# Designing a minibinder for an archaeal exosome protein

The target is an exosome protein from Candidatus Thorarchaeota archaeon SMTZ1-83.

Target sequence: MFVDRIEARAHSRATEVVDRVQTAVLNLFPESAQESVEISIETTEGHRQTRIVVLSVVLQDRAACDSTLSFIAETLSEYEKLEIIRSLPLRLDDQCILFLRIDKQESFLGRMQLGKDPDVISVKIHLKQFPRCKLLDVETFLVERFQLDRGQI

Starting binder: DSKIEKVYKKFEKLMAKEFTEDTLEDILYLFRHEVFNSPVSEEIYEKFDKLAKLVSKYKEKLEDGELSEKEKKELKKKARKIFKAIIEIEKEEQ

In silico complex, binder last:
């Protein structure tokens, strides 16, 4: 099993500086991977015709994706890594896409935390496993990559 | 009609279908989509997590066999209860 692709998406509200939101999204990636990140910026309308800038990033380089998973594992607390594993049914689909919500403001400050409020970076980690995605196999992979004790699960 | 009430209507349509691995996965997709694409509160997120764990448990039972009529009724009852709690929390947060 390995990471095939990482996607991240965040909104910049009209009262926010877009460069700061971009920093928050890029801070999810180790310095070595940031050169491989593809960034797109789009403007759209939210509720009641408010303007929203959407930042989207895609990382497809396999070595950079692997390094980014390791970076996330090193940066999240043990408690938060356990929360991800214990909530896999909400986070993992049948295509082995792992969904994370990361606190946008804390990420701007250089801290990685799971989102506690609506202001998040939405992250998709695409895992590859053949012949099919099984939740227990993903759990085993994440326990190993997060360096967790199985007794904590 | 709030966004979560619209999601509840979609949930009820899925719950009316025959329970298969694919049908229960469609229900899980609905929950993930709402949580991932909408800025939900921590309280609502925790309830969706509980709901996803419940549906996933029954999906695992389907991988090993079939659900009894008792199990289908239990899933429907428990899932509806949790989802209605989500709707009440949303109303209180307004």
């Amino acid at each position: 099993m390995f990471v095939d692709r990482i996607e991240a998406r965040a909104h910049s509200r009209a009262t926010e500086v877009v460069d700061r939101v971009q920093t928050a999204v890029l801070n999810l990636f180790p310095e070595s991977a940031q050169e491989s990140v593809e960034i797109s910026i789009e403007t759209t309308e939210g509720h009641r015709q408010t303007r929203i800038v959407v930042l989207s990033v895609v990382l497809q380089d396999r070595a950079a994706c692997d390094s980014t998973l390791s970076f996330i594992a090193e940066t999240l607390s043990e408690y938060e890594k356990l929360e991800i594993i214990r909530s896999l049914p909400l986070r993992l689909d049948d295509q082995c896409i792992l969904f994370l919500r990361i606190d946008k403001q804390e990420s701007f400050l250089g801290r990685m935390q799971l989102g506690k409020d609506p202001d998040v970076i939405s992250v998709k980690i695409h895992l590859k496993q053949f012949p099919r995605c099984k939740l227990l196999d993903v759990e085993t992979f994440l326990v190993e990559r997060f360096q967790l004790d199985r007794g904590q699960i | 009609d709030s966004k979560i009430e619209k999601v509840y209507k979609k949930f009820e349509k899925l719950m009316a279908k025959e329970f298969t691995e694919d049908t229960l996965e469609d229900i899980l997709y609905l929950f993930r989509h709402e949580v991932f694409n909408s800025p939900v509160s921590e309280e609502i997120y925790e309830k969706f997590d509980k709901l996803a764990k419940l549906v996933s448990k029954y999906k695992e039972k389907l991988e090993d066999g079939e659900l009894s009529e008792k199990e289908k009724k239990e899933l429907k009852k428990k899932a509806r209860k949790i989802f209605k709690a989500i709707i009440e929390i949303e109303k209180e947060e307004q």

Every structure and outcome here is computed, and none rests on a measurement.

## The target's Leu90 and its surroundings

Which direction does predicted affinity move when binder tyrosine 45 is edited to phenylalanine?

Sharply upward. Tyr45, in the third helix, packs against the target's Leu90 and Arg101 and hydrogen-bonds to Arg91. Phenylalanine gives up that bond but keeps the packing, and binder Phe48 now reaches Leu90 too. A purely nonpolar ring probably suits this greasy spot better. This becomes the working design.

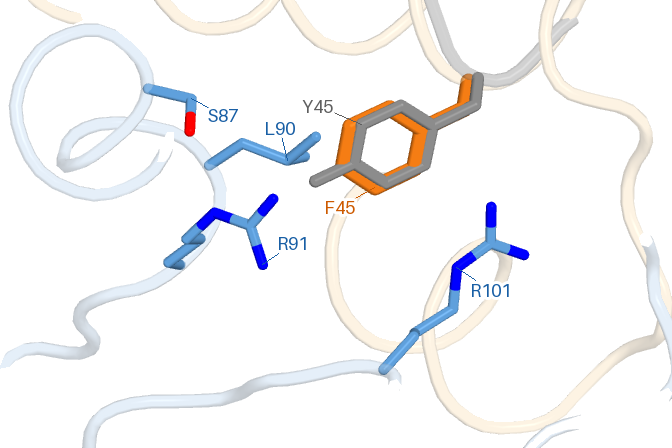
Tyrosine 45 to phenylalanine, with the old side chain gray, the new one orange, and target Ser87, Leu90, Arg91 and Arg101 blue. Throughout, dashed lines are the polar contacts of just the one model drawn; the description keeps to bonds found in a majority of the models.

So if I introduce proline 39 to methionine and serine 56 to glutamine, does modelled binding go down?

No, it goes up. In a binder loop, Met39 keeps proline's contact with target Pro118 and adds Asp119. In the third helix, Gln56 keeps serine's contact with target Pro89 and adds Leu135. Longer side chains plausibly cover more surface, though neither edit can be credited alone. Both are kept.

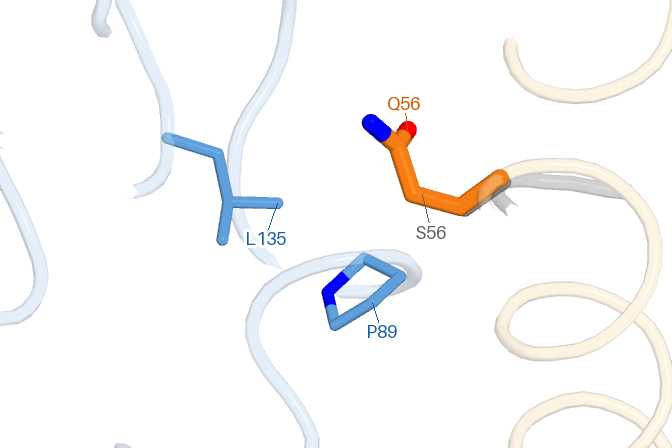
Serine 56 to glutamine, with target Pro89 and Leu135.

Is a design with aspartate 1 to methionine, glutamate 42 to aspartate and glutamate 46 to glutamine predicted to bind worse than the working design?

No, it is better, and all three edits carry forward. Glu42 only grazes target Lys116, whereas Asp42 packs against it and forms a salt bridge. Gln46 gains a hydrogen bond to target Glu83, which the former glutamate might repel, and binder Phe45 now packs on Arg91. Residue 1 makes no steady contact either way, so the other edits are the likelier contributors.

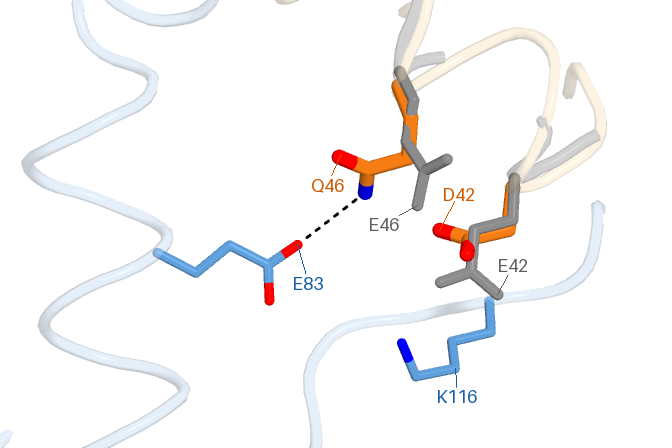
Glutamate 42 to aspartate and glutamate 46 to glutamine, with target Glu83 and Lys116.

Which way does computed affinity move with phenylalanine 31 to glutamate?

Downward, so the working design stands. Both versions of this second-helix residue only brush target Leu90, and the contacts don't explain the loss. A charge may be unwelcome so near a nonpolar patch.

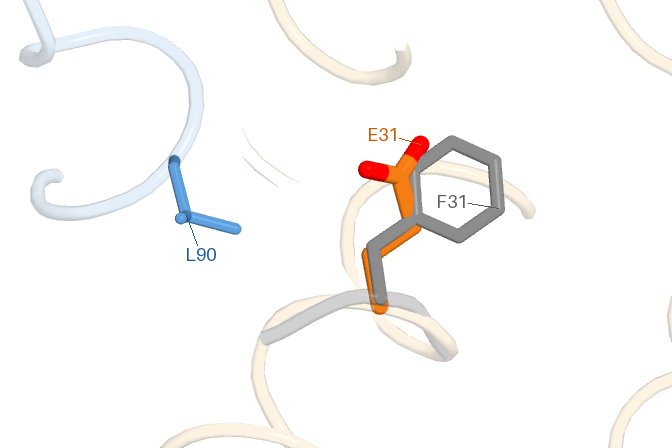
Phenylalanine 31 to glutamate, with target Leu90.

## The target's Ser87 and the binder's connecting loop

If I introduce aspartate 49 to glutamate, does predicted binding go down?

Yes, it drops steeply. Asp49, in the third helix, rests on target Ser87, and glutamate also reaches Arg86. New contacts appear elsewhere, including a salt bridge from binder Glu21 to target Arg132. However, the binder loses hydrogen bonds from Arg32 to the Leu90 backbone and from the Val40 backbone to Arg101, plus Asp42's packing on Lys116. The extra length seems to unseat the interface.

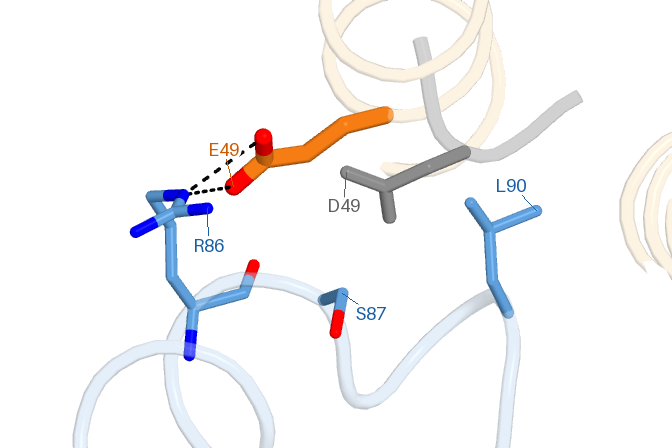
Aspartate 49 to glutamate, with target Arg86, Ser87 and Leu90.

Is a design combining aspartate 49 to glutamate, lysine 53 to serine and glutamine 56 to alanine expected to bind worse?

Yes, much worse, and it has no reliable pose. In the working design, Lys53 hydrogen-bonds to the backbone of target Arg86, and Gln56 covers Pro89 and Leu135. Shortening them could forfeit those contacts, but Glu49 alone may account for the loss.

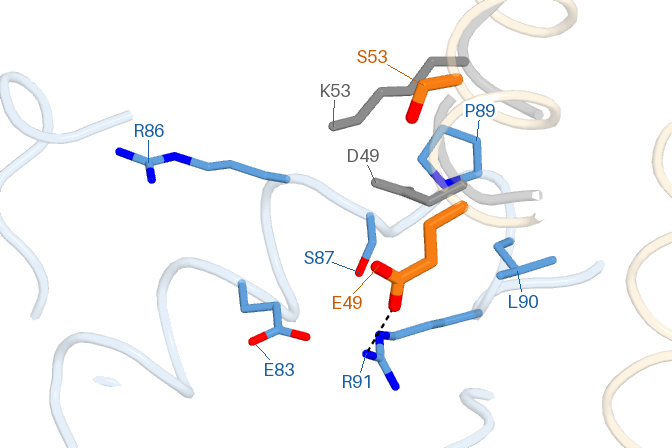
Aspartate 49 to glutamate and lysine 53 to serine, with target Arg86, Ser87, Pro89 and Leu90.

Where does predicted affinity go with methionine 39 to proline and glutamate 43 to lysine?

It falls. Proline still packs on target Pro118, and residue 43 has no steady contact before or after. Binder Arg32 loses its hydrogen bond to the target's Leu90 backbone, perhaps through a small shift, but the responsible edit is unclear.

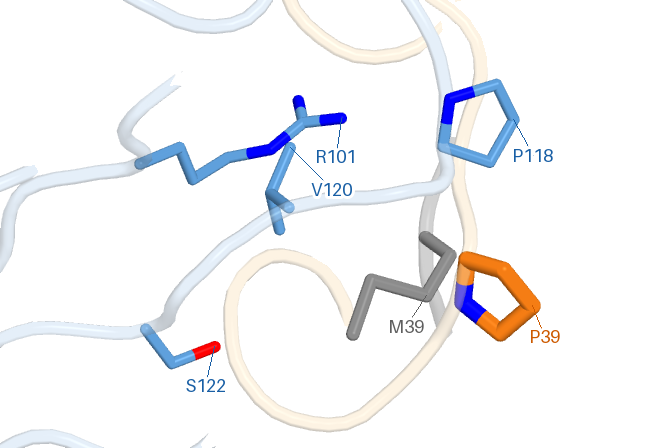
Methionine 39 to proline, with target Arg101, Pro118, Val120 and Ser122.

So if I introduce glutamate 25 to lysine, phenylalanine 31 to tyrosine and aspartate 49 to glutamate, does modelled binding go down?

Yes, by a wide margin, and the binder's placement becomes uncertain. Glu25, in the second helix, lies against the like-charged target Asp94, so lysine looks sensible. Any benefit is hidden, however, in a design that also carries the costly Glu49 and adds a hydroxyl near target Leu90.

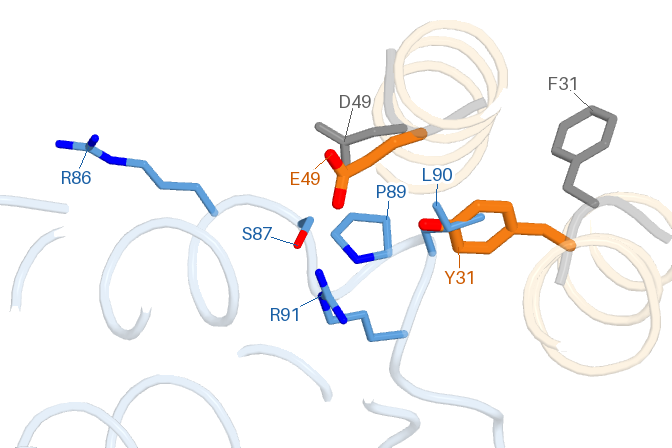
Aspartate 49 to glutamate and phenylalanine 31 to tyrosine, laid onto the earlier design's pose, with target Arg86, Ser87 and Leu90.

## The binder's second and third helices

Is a design with phenylalanine 36 to tryptophan and alanine 52 to tyrosine predicted to bind worse?

Yes, far worse, with no dependable pose. Phe36, in the second helix, nestles among target Leu90, Arg91, Phe99, Leu100 and Arg101. Ala52, in the third, sits against Pro89 and Leu90. Either enlargement could overfill a snug site.

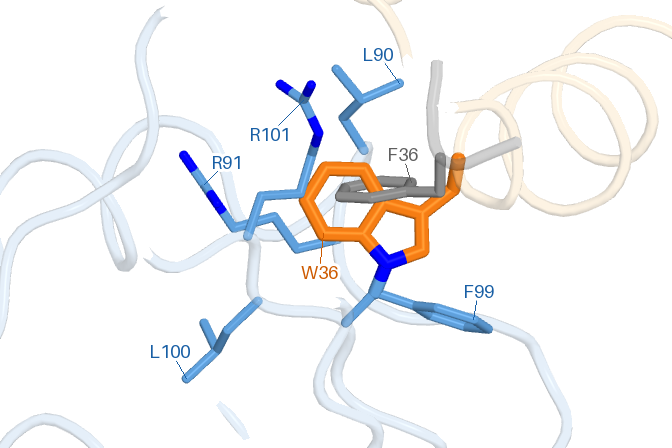
Phenylalanine 36 to tryptophan, with target Leu90, Arg91, Phe99, Leu100 and Arg101.

Which direction does computed affinity take with glutamate 25 to arginine, aspartate 49 to asparagine and alanine 52 to tyrosine?

Steeply downward, leaving the pose unresolved. Arginine could complement target Asp94, and asparagine keeps aspartate's size beside Ser87 while dropping its charge. Neither can be judged apart from the bulky Tyr52.

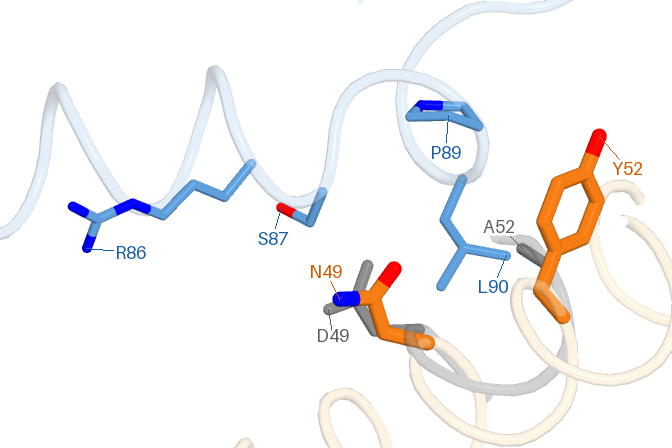
Aspartate 49 to asparagine and alanine 52 to tyrosine, with target Arg86, Ser87, Pro89 and Leu90.

If I introduce leucine 28 to isoleucine and valine 40 to tryptophan, is binding expected to go down?

Yes, greatly, and no convincing pose emerges. Leu28, in the second helix, hardly meets target Pro89, while loop residue Val40 bonds to Arg101 through its backbone. Tryptophan might displace that loop, or the beta-branched isoleucine might disturb the helix.

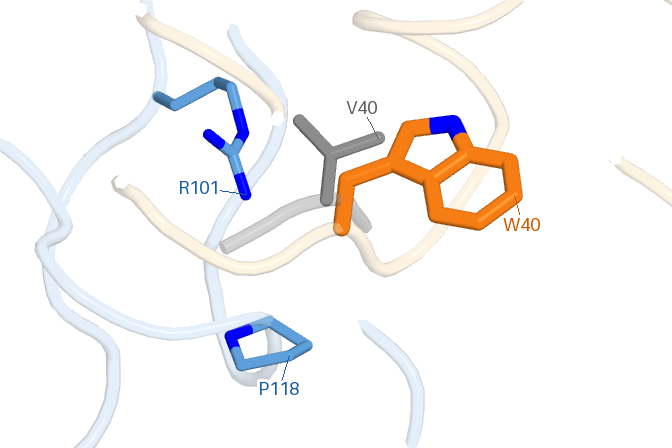
Valine 40 to tryptophan, with target Arg101 and Pro118.

Does a design with glutamate 25 to arginine, leucine 28 to glycine and aspartate 42 to glutamate bind worse in the prediction?

Yes, much worse. Arg25 packs on target Asp94 without forming a salt bridge, and Gly28 makes no steady contact. Glu42 trades target Lys116 for a salt bridge with Arg101. Binder Arg32 gains packing on Phe99, while Phe45 loses Arg91. Glycine may also loosen the helix, but the causes cannot be separated.

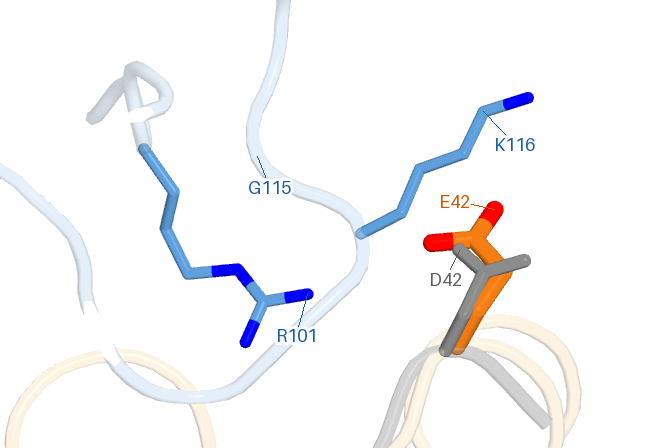
Aspartate 42 to glutamate, with target Arg101, Gly115 and Lys116.

Which way does predicted affinity move with glutamate 25 to glutamine, phenylalanine 31 to histidine and phenylalanine 45 to tyrosine?

Far downward, with no trustworthy pose. Glutamine removes the like charge near target Asp94, but the other edits bring polar groups toward Leu90. Tyr45 reverses an edit that helps on its own, making it a likely contributor.

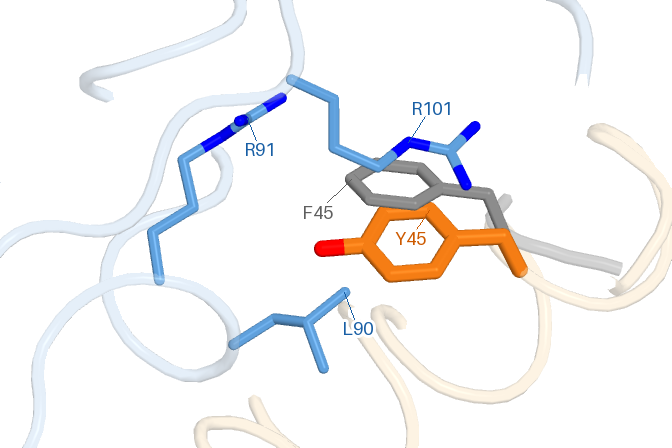
Phenylalanine 45 to tyrosine, laid onto the earlier design's pose, with target Leu90, Arg91 and Arg101.

## Around the target's Pro89

So if I introduce leucine 28 to phenylalanine and alanine 52 to tyrosine, does computed binding go down?

Yes, heavily, and the binder cannot be placed with confidence. Leu28 skims target Pro89 and Ala52 packs against it, so the new rings may crowd the same spot. Tyr52 is again a suspect.

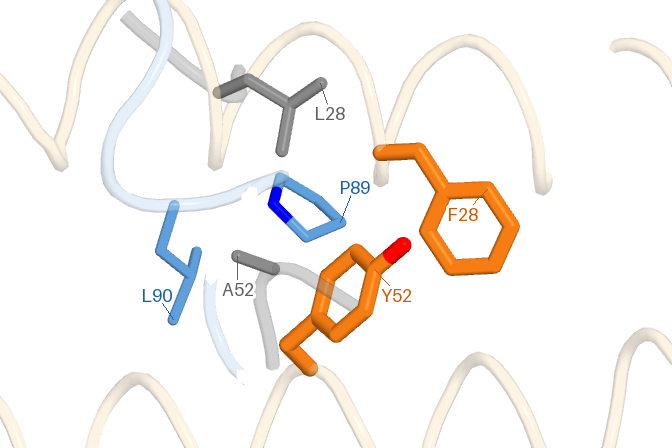
Alanine 52 to tyrosine and leucine 28 to phenylalanine, with target Pro89 and Leu90.

Is a design with arginine 32 to alanine and methionine 39 to serine predicted to bind worse?

Yes, far worse. From the second helix, Arg32 hydrogen-bonds to the backbone of target Pro89, Leu90 and Leu92. Alanine cannot, and merely packs on Leu90 and Phe99. Binder Phe36 slides from Leu90 and Arg91 toward Ser122, Val123 and Lys124, and Ala52 leaves Pro89. Ser39 still touches Pro118, so the lost arginine is the likelier cause, though it is not isolated.

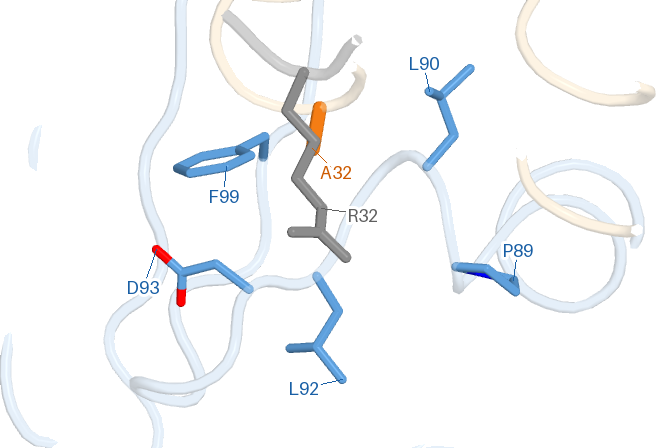
Arginine 32 to alanine, with target Pro89, Leu90, Leu92, Asp93 and Phe99.

Where does modelled affinity go with phenylalanine 45 to methionine, aspartate 49 to glutamate and lysine 53 to arginine?

Sharply down, and the pose shifts. Glu49 forms a salt bridge with target Arg86. Arg53 forms one with Glu139 and bonds to the backbone of Ile85 instead of Arg86. Yet Met45 scarcely touches Leu90, binder Arg32 loses its bond to Leu90, Val35 leaves Leu90, and Phe36 leaves Phe99. The new charge pairs apparently cannot repay the lost central contacts.

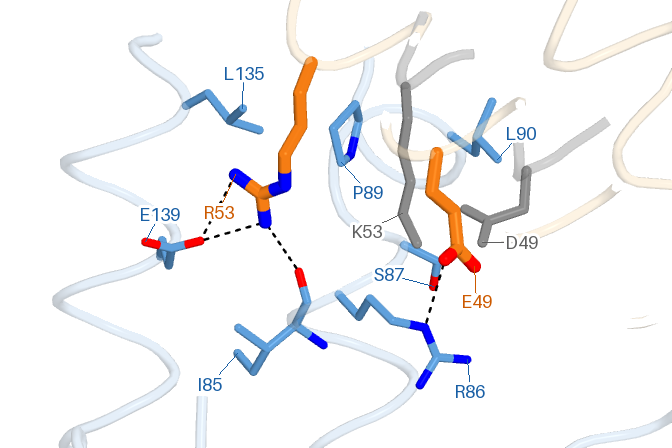
Lysine 53 to arginine and aspartate 49 to glutamate, with target Ile85, Arg86, Pro89 and Glu139.

If I introduce alanine 52 to histidine, does predicted binding go down?

Yes, it drops a long way. Histidine still packs on target Pro89 and Leu90, but binder Arg32 loses its bond to the Pro89 backbone and Glu25 leaves Asp94. Binder Met39 and Ser41 gain contacts with His11 and Pro118, respectively. The ring probably wedges the partners out of alignment, which also fits the Tyr52 designs.

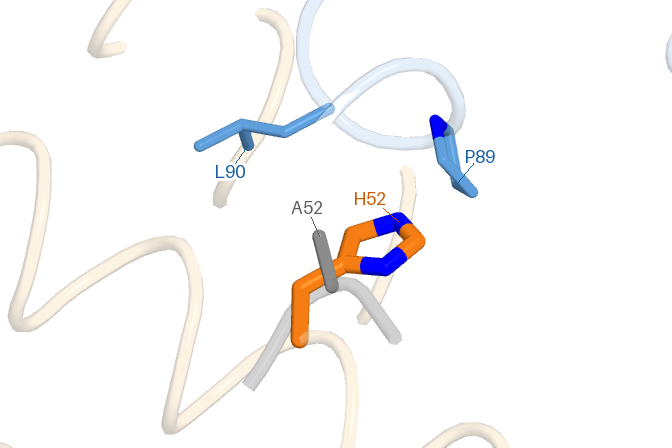
Alanine 52 to histidine, with target Pro89 and Leu90.

## What this target wants from a binder

The best design overall is the working design, carrying Met1, Met39, Asp42, Phe45, Gln46 and Gln56. It is predicted to bind far better than the start, with a confidently modelled interface.

Final binder: MSKIEKVYKKFEKLMAKEFTEDTLEDILYLFRHEVFNSMVSDEIFQKFDKLAKLVQKYKEKLEDGELSEKEKKELKKKARKIFKAIIEIEKEEQ

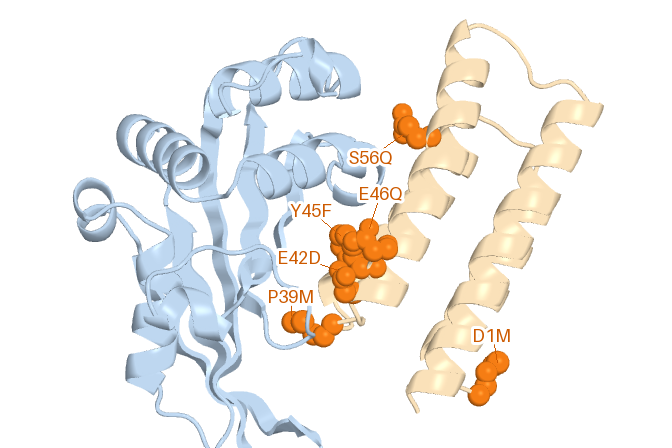
The whole final complex, with the target pale blue, the binder pale orange, and side chains that differ from the start as orange spheres.

The predictions favor a close, nonpolar fit around the target's Leu90 and Pro89, supplied by binder Val35, Phe36, Phe45, Phe48 and Ala52. The clearest preferences are phenylalanine over tyrosine at 45, a small side chain at 52, and aspartate over glutamate at 49. Binder Arg32 appears to anchor this patch by bonding to the target backbone, helped by Lys53 at target Arg86 and the Val40 backbone at target Arg101.

At the rim, the favored binder has Asp42 pairing with target Lys116, Gln46 bonding to Glu83, and the longer Met39 and Gln56 covering Pro118 and Leu135, although these edits are only tested in groups.

The predictions argue against rings at binder position 52, extra length at 49 and a negative charge at 31. Less directly, they discourage tryptophan at 36 or 40, and any new salt bridge that comes at the expense of the fit around the target's Leu90.